Our target is a PH domain-containing protein from Actinomycetes, possibly one domain of it: MAADDRQPAFEQWLRGLNALTASADAARQWRERRYEFAYRLGEKLVGQTATHPAVVGSAVYGIWLRWGLLYVGQTNEASRRLRDLPVGESHHLANTFPPEIWDRVVVIDWPSLTEAEAALAQLDQATIGLAIEHRLQVRVQPLANASRRTKGGGWRDIDRNKSRSRGARAAEAIGELAHEVDRLWDIAAVREPGSEPLPAAVRSVRPGDLLGHEHAV

We start from this 89-residue minibinder: SELREIIVVTALAQFDQYLEDDDGEEFTVEDVKEKVLNAAKKGIADYTVEEVDAESDYISALIDALNDLREEGKTSPEDIAEVAKEFLR

Modelled complex:
Amino acid sequence: MAADDRQPAFEQWLRGLNALTASADAARQWRERRYEFAYRLGEKLVGQTATHPAVVGSAVYGIWLRWGLLYVGQTNEASRRLRDLPVGESHHLANTFPPEIWDRVVVIDWPSLTEAEAALAQLDQATIGLAIEHRLQVRVQPLANASRRTKGGGWRDIDRNKSRSRGARAAEAIGELAHEVDRLWDIAAVREPGSEPLPAAVRSVRPGDLLGHEHAV
Amino acid sequence: SELREIIVVTALAQFDQYLEDDDGEEFTVEDVKEKVLNAAKKGIADYTVEEVDAESDYISALIDALNDLREEGKTSPEDIAEVAKEFLR
Repeated sequence: MAADDRQPAFEQWLRGLNALTASADAARQWRERRYEFAYRLGEKLVGQTATHPAVVGSAVYGIWLRWGLLYVGQTNEASRRLRDLPVGESHHLANTFPPEIWDRVVVIDWPSLTEAEAALAQLDQATIGLAIEHRLQVRVQPLANASRRTKGGGWRDIDRNKSRSRGARAAEAIGELAHEVDRLWDIAAVREPGSEPLPAAVRSVRPGDLLGHEHAV
Repeated sequence: SELREIIVVTALAQFDQYLEDDDGEEFTVEDVKEKVLNAAKKGIADYTVEEVDAESDYISALIDALNDLREEGKTSPEDIAEVAKEFLR
């Protein structure tokens, strides 16, 4: 049953939450371990690899839990942002959903794609990143996606509607890029680790692989 | 149960996003149900509308607890974690 497969992750989540509430000293120690962990995870997410240069600028990324897709984000400062990803001071979600329960993190270096050339000729990089992020969020509906209502009772989609006007023009200009990003996203979201290599612009990291034994027994 | 774990995860994720948006409204029972049912349609779990509706009181109590934290200004990760622990036990 799916519940039995999730027992270790649920217990890890409870331990993470308990560490946040046990004492100020325990919370500090937990954050310090998180900071050390952040450098290791960040190197996998944005560092240079044998097949791809460091991801420095623009990227889109996703964080999965065992229960589903938690978050879709974009950044224009991937080297800084994604190295801070598991640190709660930089990304509030990491306090509530500590990396111990993240199933995977996916990063797509979309500016390196051939399909990005035409889009970058027409739009600035920040606008393209926002359009890709918005399109993904609407399509894949991460758990941390904003509520559909605002405090005024209107649909939160007002930003989407205004972004949709800019996004519609951007989507027309980035149609081939958006399609390729969607394709890469879907591959990274479902591919079992080690079954086939991912395209060079795509990274998928299991943070749990970096939380292994720190000391020999 | 697994359904209640997904409900708590969904509600916490929505609450965390609500706090970051600054001008969001209270999230509703229906918003949480919608997200849970969407996760089921994505093949993560296979819950019916009836099963999710049966948890309406649980979801409502969880949302009330989270909104109470916001109204009291107790929105630290530690405060949110205490609510989650209560509802997951």

The binder's first helix lies along the target's Phe10, Trp13, Trp67 and Phe97, reaching His92, Leu93 and the loop around Leu143. Its fourth helix meets the target's Leu17, Asn18, Leu20 and Thr21. Every structure and binding effect here comes from computation rather than measurement. We compare each variant with the best design so far, the parent.

## Variant 1

We begin with V9K+I44E. The binder's Val9, in helix 1, rests against the target's Trp13, Trp67 and Phe97, and its loop residue Ile44 touches the target's Gly68. Here's the takeaway: predicted binding deteriorates sharply. No reliable pose emerges. Burying a charge among aromatic rings is probably costly, though either change could be responsible.

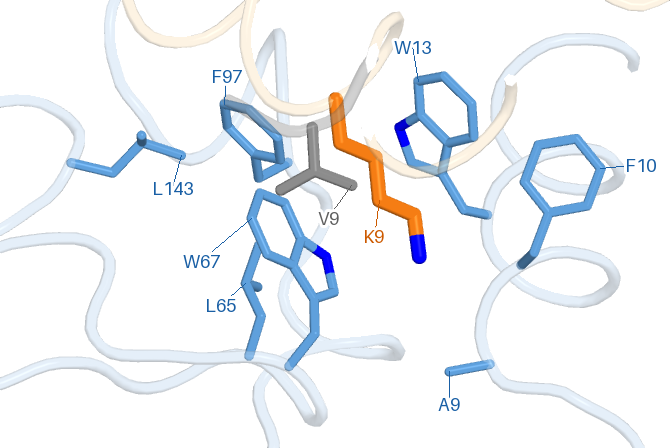
V9K beside the target's Trp13, Trp67 and Phe97, with the old side chain gray, the new one orange and target residues blue. Each close-up shows one of several predicted models, with close polar atoms joined by dashes; only those that persist from model to model count as bonds in the text.

## Variant 2

Next is E5S+Q14E, both in helix 1. Glu5 touches the target's Phe10, while Gln14 hydrogen-bonds to the target backbone at Leu143 and Asn145. When these changes enter the parent, modelled binding is greatly weakened. The binder's placement becomes uncertain. Serine offers less packing surface, and glutamate lacks glutamine's hydrogen-bond donor; both may matter.

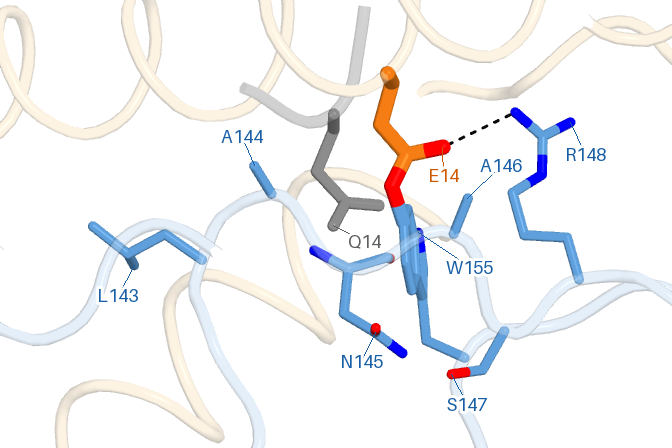
Q14E near the target's Leu143, Ala144 and Asn145.

## Variant 3

Q14H+D23Q replaces the same backbone-bonding glutamine, plus a loop aspartate that grazes the target's Lys151. Predicted affinity turns out lower. His14 only brushes the target's Leu143 and Ala146, while Gln23 bonds to the backbone of the target's Ile158. That new bond may not repay those lost.

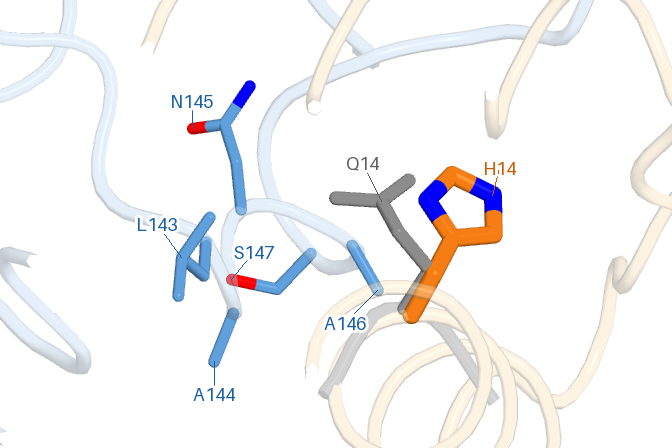
Q14H beside the target's loop from Leu143 to Ser147.

## Variant 4

In E5Q+D16V, we change the glutamate against the target's Phe10 and a helix 1 aspartate that contacts the target's His92 and Leu93, hydrogen-bonding to the histidine. The pair leaves us a much stronger predicted binder, and our new parent.

Gln5 still touches Phe10. Val16 gives up the hydrogen bond but packs against His92, Leu93 and now the target's Thr96. The binder's Gln14 also loses its bond to Leu143. Valine plausibly avoids the cost of stripping water from a charge, although the two changes share the credit.

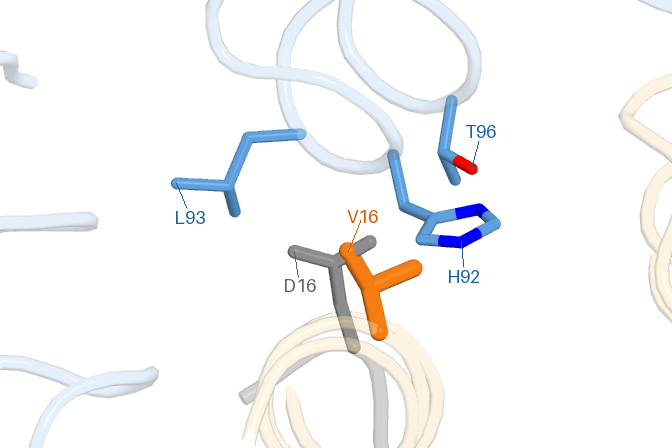
D16V among the target's His92, Leu93 and Thr96.

## Variant 5

Now take Q17V+E82K. Gln17, in helix 1, touches the target's Ala144, and Glu82, in helix 4, touches the target's Thr21. With these installed, the binder is expected to prove far inferior. There is no dependable pose, so contacts cannot tell us whether the shorter side chain or the reversed charge is responsible.

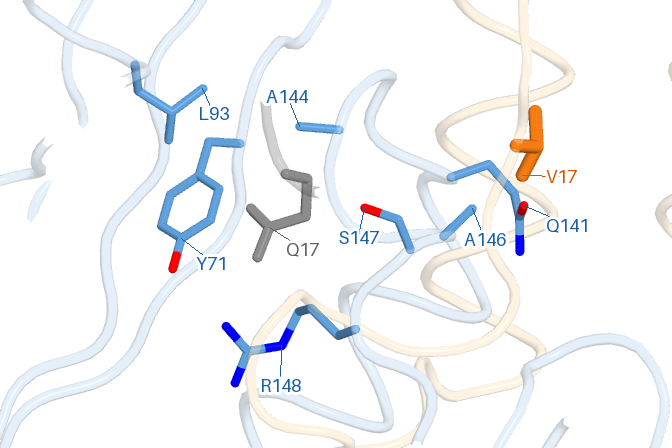
Q17V, laid onto the earlier design's pose, near the target's Tyr71, Ala144 and Ala146.

## Variant 6

E20D+K41E shortens a helix 1 glutamate that touches the target's His91 and His92, and reverses a helix 2 charge with no lasting target contact. The takeaway: computed binding holds about steady, and we keep the parent. Asp20 retains the bond to His92's backbone and adds one to the target's Leu93, while helix 4 loses some packing. These shifts may cancel.

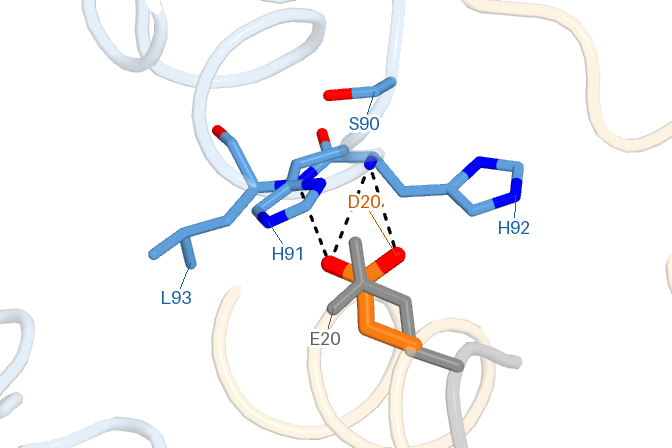
E20D beside the target's His91, His92 and Leu93.

## Variant 7

K41E+K85L pairs that same charge reversal with a change in helix 4, where Lys85 lies against the target's Leu17, Asn18 and Thr21, hydrogen-bonding to the last two. When we introduce both, predicted binding is improved, and this becomes the parent.

Leu85 packs against all three without the hydrogen bonds. Since Glu41 still makes no steady contact and brought no evident gain before, leucine is the likelier cause, perhaps covering this partly nonpolar patch without burying a charge.

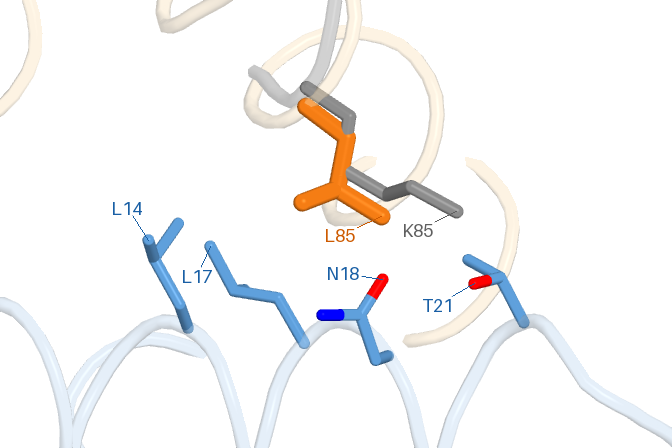
K85L against the target's Leu17, Asn18 and Thr21.

## Variant 8

Consider I6D+A39R. Ile6, in helix 1, leans on the target's Trp67; Ala39, in helix 2, has no stable target contact. Modelled affinity comes out lower. Asp6 trades the tryptophan for a salt bridge with the target's Arg6. Arg39 bonds to Trp67's backbone and touches the target's Leu143, while the binder's Gln5 loses a hydrogen bond it makes to Trp67 in the parent. The new polar contacts may not cover their cost in lost hydration.

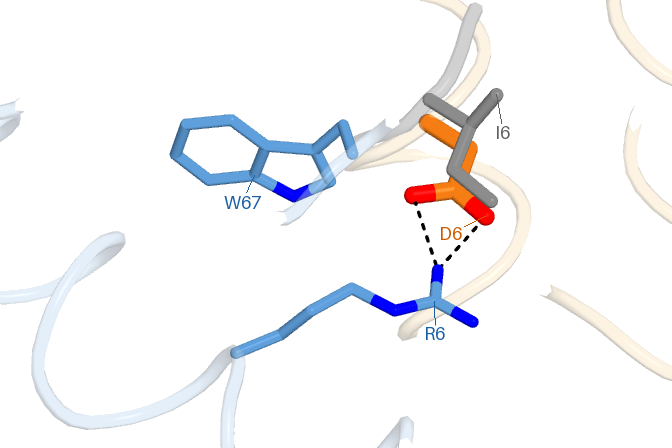
I6D with the target's Arg6 and Trp67.

## Variant 9

I6D+E78A again replaces the isoleucine on Trp67, now alongside a helix 4 glutamate that touches the target's Leu20 and pairs with its Arg31. This leaves a binder predicted to be about equally good, so the parent stays. Asp6 again pairs with the target's Arg6, and Ala78 hardly reaches the target. One salt bridge may offset the other. Asp6 can evidently be tolerated, which casts suspicion on Arg39 in the previous variant.

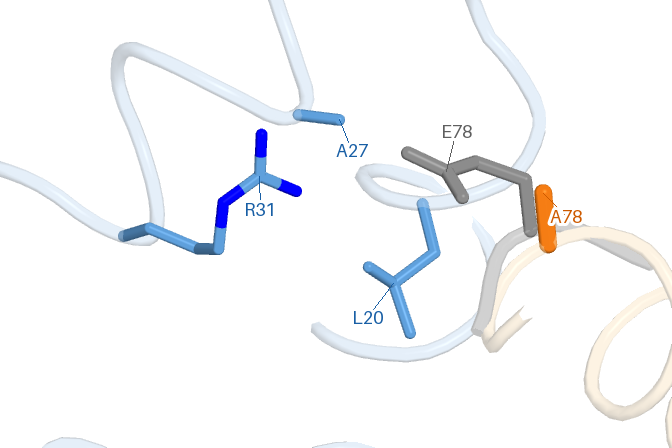
E78A near the target's Leu20, Ala27 and Arg31.

## Variant 10

E20D+E34A revisits the glutamate bonded to the target's His92 backbone and changes a helix 2 residue with no persistent contact. With both installed, the binder is modelled as roughly equivalent, and the parent stands. Asp20 again bonds to the target backbone at His92 and Leu93, and Ala34 makes no steady contact. Either acid seems to suit position 20.

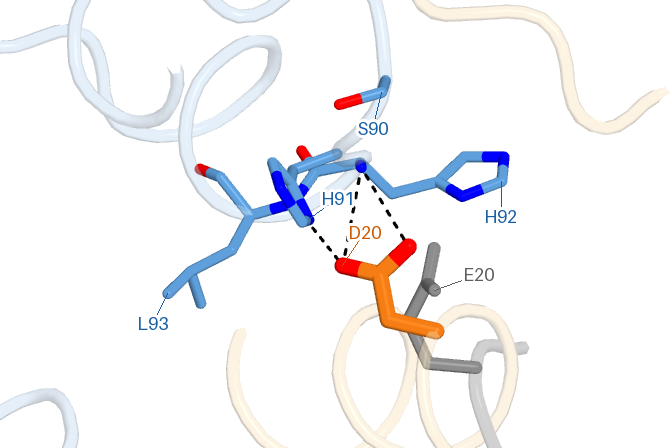
E20D near the target's stretch from Ser90 to Leu93.

## Variant 11

Next comes A13W+T75L. Ala13, in helix 1, nestles against the target's Phe97, Leu143 and Ala144, and the loop residue Thr75 skims the target's His92. Our takeaway: predicted binding deteriorates badly. Trp13 on the binder reaches the target's Leu70, Tyr71 and Leu93 but leaves Leu143, and Leu75 scarcely touches anything. The binder's Gln5 and Lys35 lose hydrogen bonds, suggesting that the bulky ring displaces the interface.

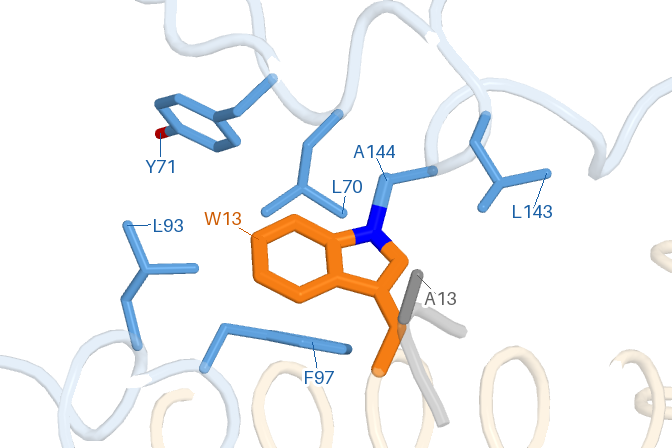
A13W among the target's Leu70, Tyr71, Phe97 and Leu143.

## Variant 12

V9T+L19K alters two helix 1 residues: the valine among the target's Trp13, Trp67 and Phe97, and a leucine against the target's His92. When these enter the parent, computed binding is severely weakened. Thr9 hydrogen-bonds to Trp67 but loses Trp13, and Lys19 makes no lasting contact. Together with V9K, this suggests that the aromatic cluster prefers a nonpolar partner, though neither variant isolates position 9.

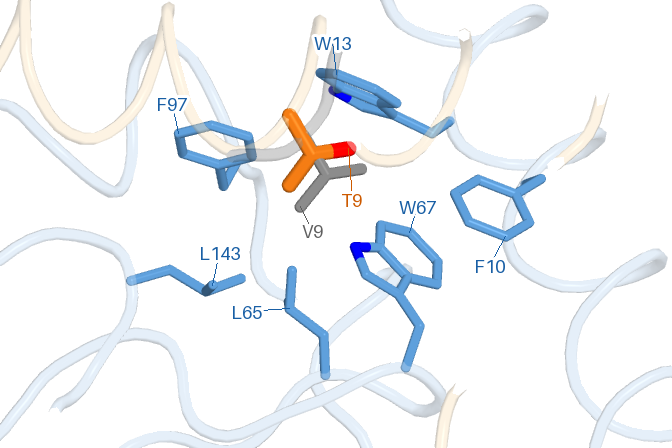
V9T beside the target's Trp13, Trp67 and Phe97.

## Variant 13

In L12Y+L85Y, two leucines become tyrosines. Leu12, in helix 1, touches the target's Trp13, Thr96 and Phe97; Leu85 covers its Leu17, Asn18 and Thr21. Predicted affinity turns out far lower. Tyr12 loses Trp13, and Tyr85 swaps its packing for a hydrogen bond to Asn18. Contacts also shift along helix 1, so the rings are probably too large for one or both sites.

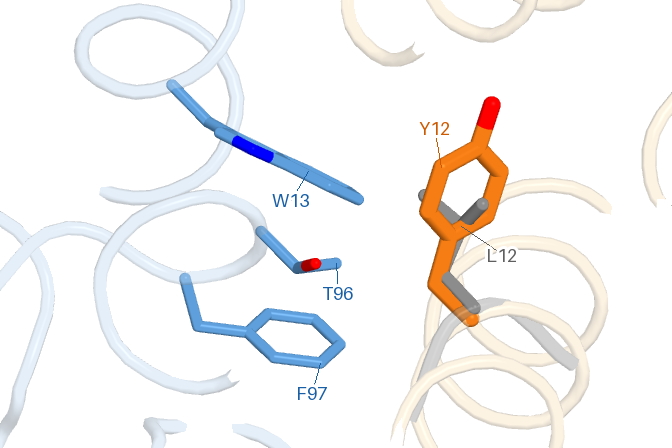
L12Y near the target's Trp13, Thr96 and Phe97.

## Variant 14

E2R+V16A changes a helix 1 glutamate paired with the target's Arg6, and the valine against the target's His92, Leu93 and Thr96. It leaves a much weaker binder in the model. Arg2 puts positive charge beside positive charge, and Ala16 no longer reaches Thr96. Repulsion and thinner packing could both contribute.

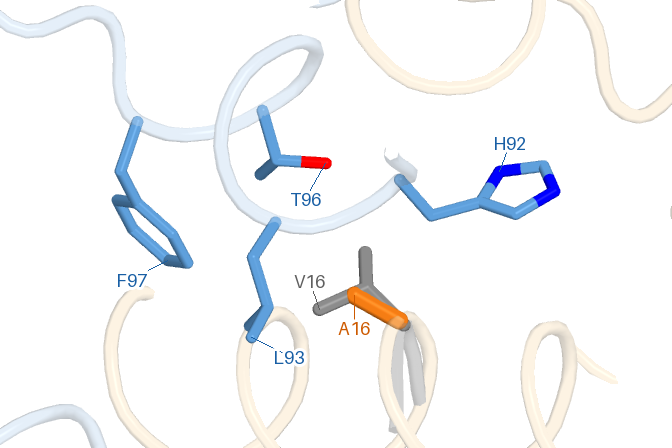
V16A beside the target's His92, Leu93 and Thr96.

## Variant 15

E25G+L85M replaces a loop glutamate paired with the target's Arg156, and the leucine over the target's Leu17, Asn18 and Thr21. With these installed, the binder is predicted to prove inferior. Gly25 cannot make the salt bridge, and Met85 loses Thr21. Leucine may fit better than flexible methionine, but the missing charge pair could also explain the decline.

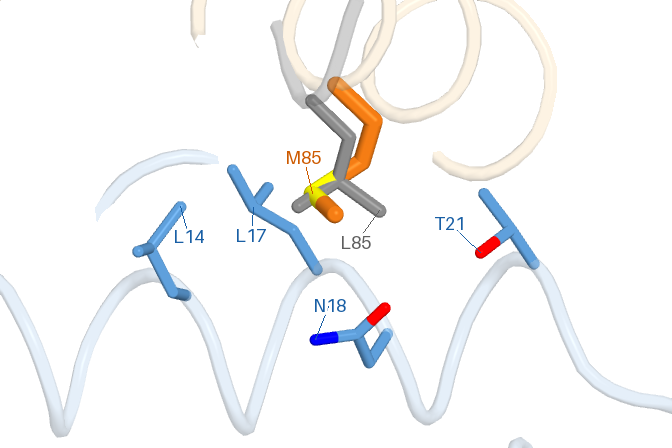
L85M against the target's Leu17, Asn18 and Thr21.

## Variant 16

Q17D+E78L changes the glutamine on the target's Ala144 and the glutamate that meets the target's Leu20 and Arg31. The takeaway here: modelled binding deteriorates. Asp17 keeps Ala144 and bonds to the backbone of the target's Ala146, while Leu78 forfeits the salt bridge and moves to the target's Thr21. That lost bridge may matter, although a variant with Ala78 held steady without it, so the contacts leave the cause unsettled.

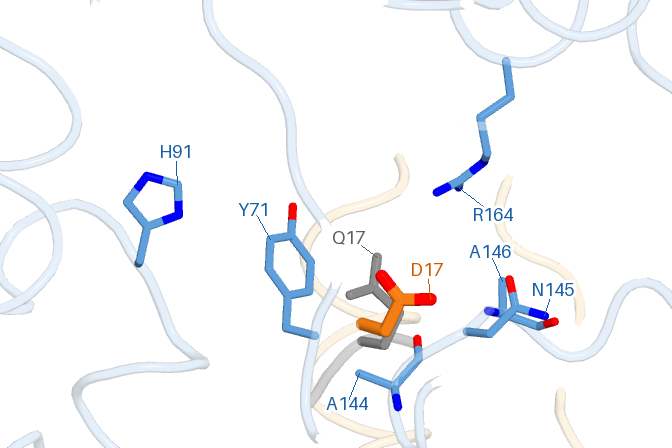
Q17D near the target's Ala144, Asn145 and Ala146.

## Variant 17

Now consider N38F+L88A. Asn38, in helix 2, grazes the target's Gln141, while Leu88, in helix 4, packs against the target's Phe10, Trp13 and Leu14. When both are introduced, predicted binding is weakened. Phe38 settles against the target's Val140 and Gln141, but Ala88 loses Trp13, and the binder's Lys42 loses its bond to Val140's backbone. Added packing at the edge apparently fails to offset these losses.

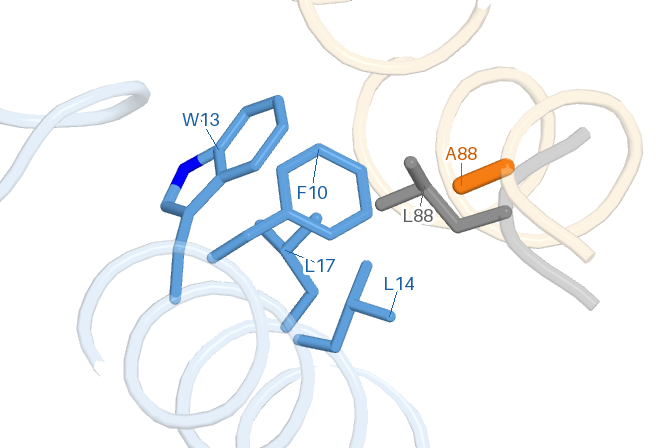
L88A beside the target's Phe10, Trp13 and Leu14.

## What this target wants

The best design is variant 7, carrying E5Q+D16V+K41E+K85L, with a confidently modelled interface and far better predicted binding than the start: SELRQIIVVTALAQFVQYLEDDDGEEFTVEDVKEKVLNAAEKGIADYTVEEVDAESDYISALIDALNDLREEGKTSPEDIAEVALEFLR

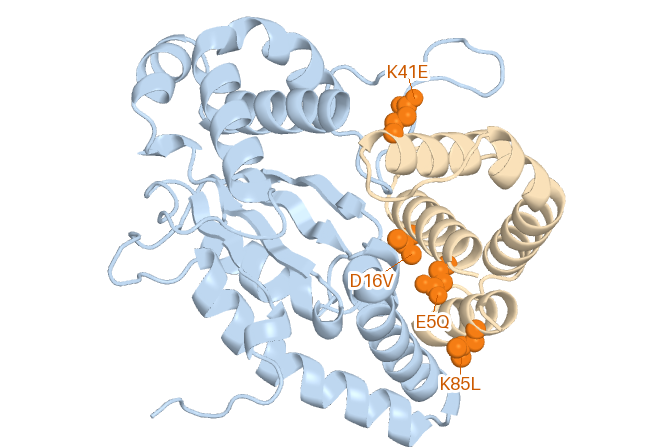
The whole final complex, with the target pale blue, the binder pale orange and side chains that differ from the start as orange spheres.

Because the changes came in pairs, our lessons about single positions are inferences. The predictions favor a closely fitted nonpolar face on helix 1: Val9 and Leu12 against the target's aromatic cluster, a small Ala13 by the target's Leu143, and Val16 against its His92, Leu93 and Thr96. On helix 4, they favor leucine at 85, over the target's Leu17 and Thr21, and at 88, against its Phe10 and Trp13.

Around that core, they favor keeping the binder's glutamines at 5, 14 and 17, and acids at 2 and 25 facing the target's Arg6 and Arg156. Binder position 20 accepts either acid, and positions 34 and 41 appear tolerant. The models discourage polar groups at 9, large rings at 12, 13 or 85, trimming 16 or 88 to alanine, and positive charge at 2. Overall, they favor side chains that fit the nonpolar surface snugly, even at the price of a hydrogen bond.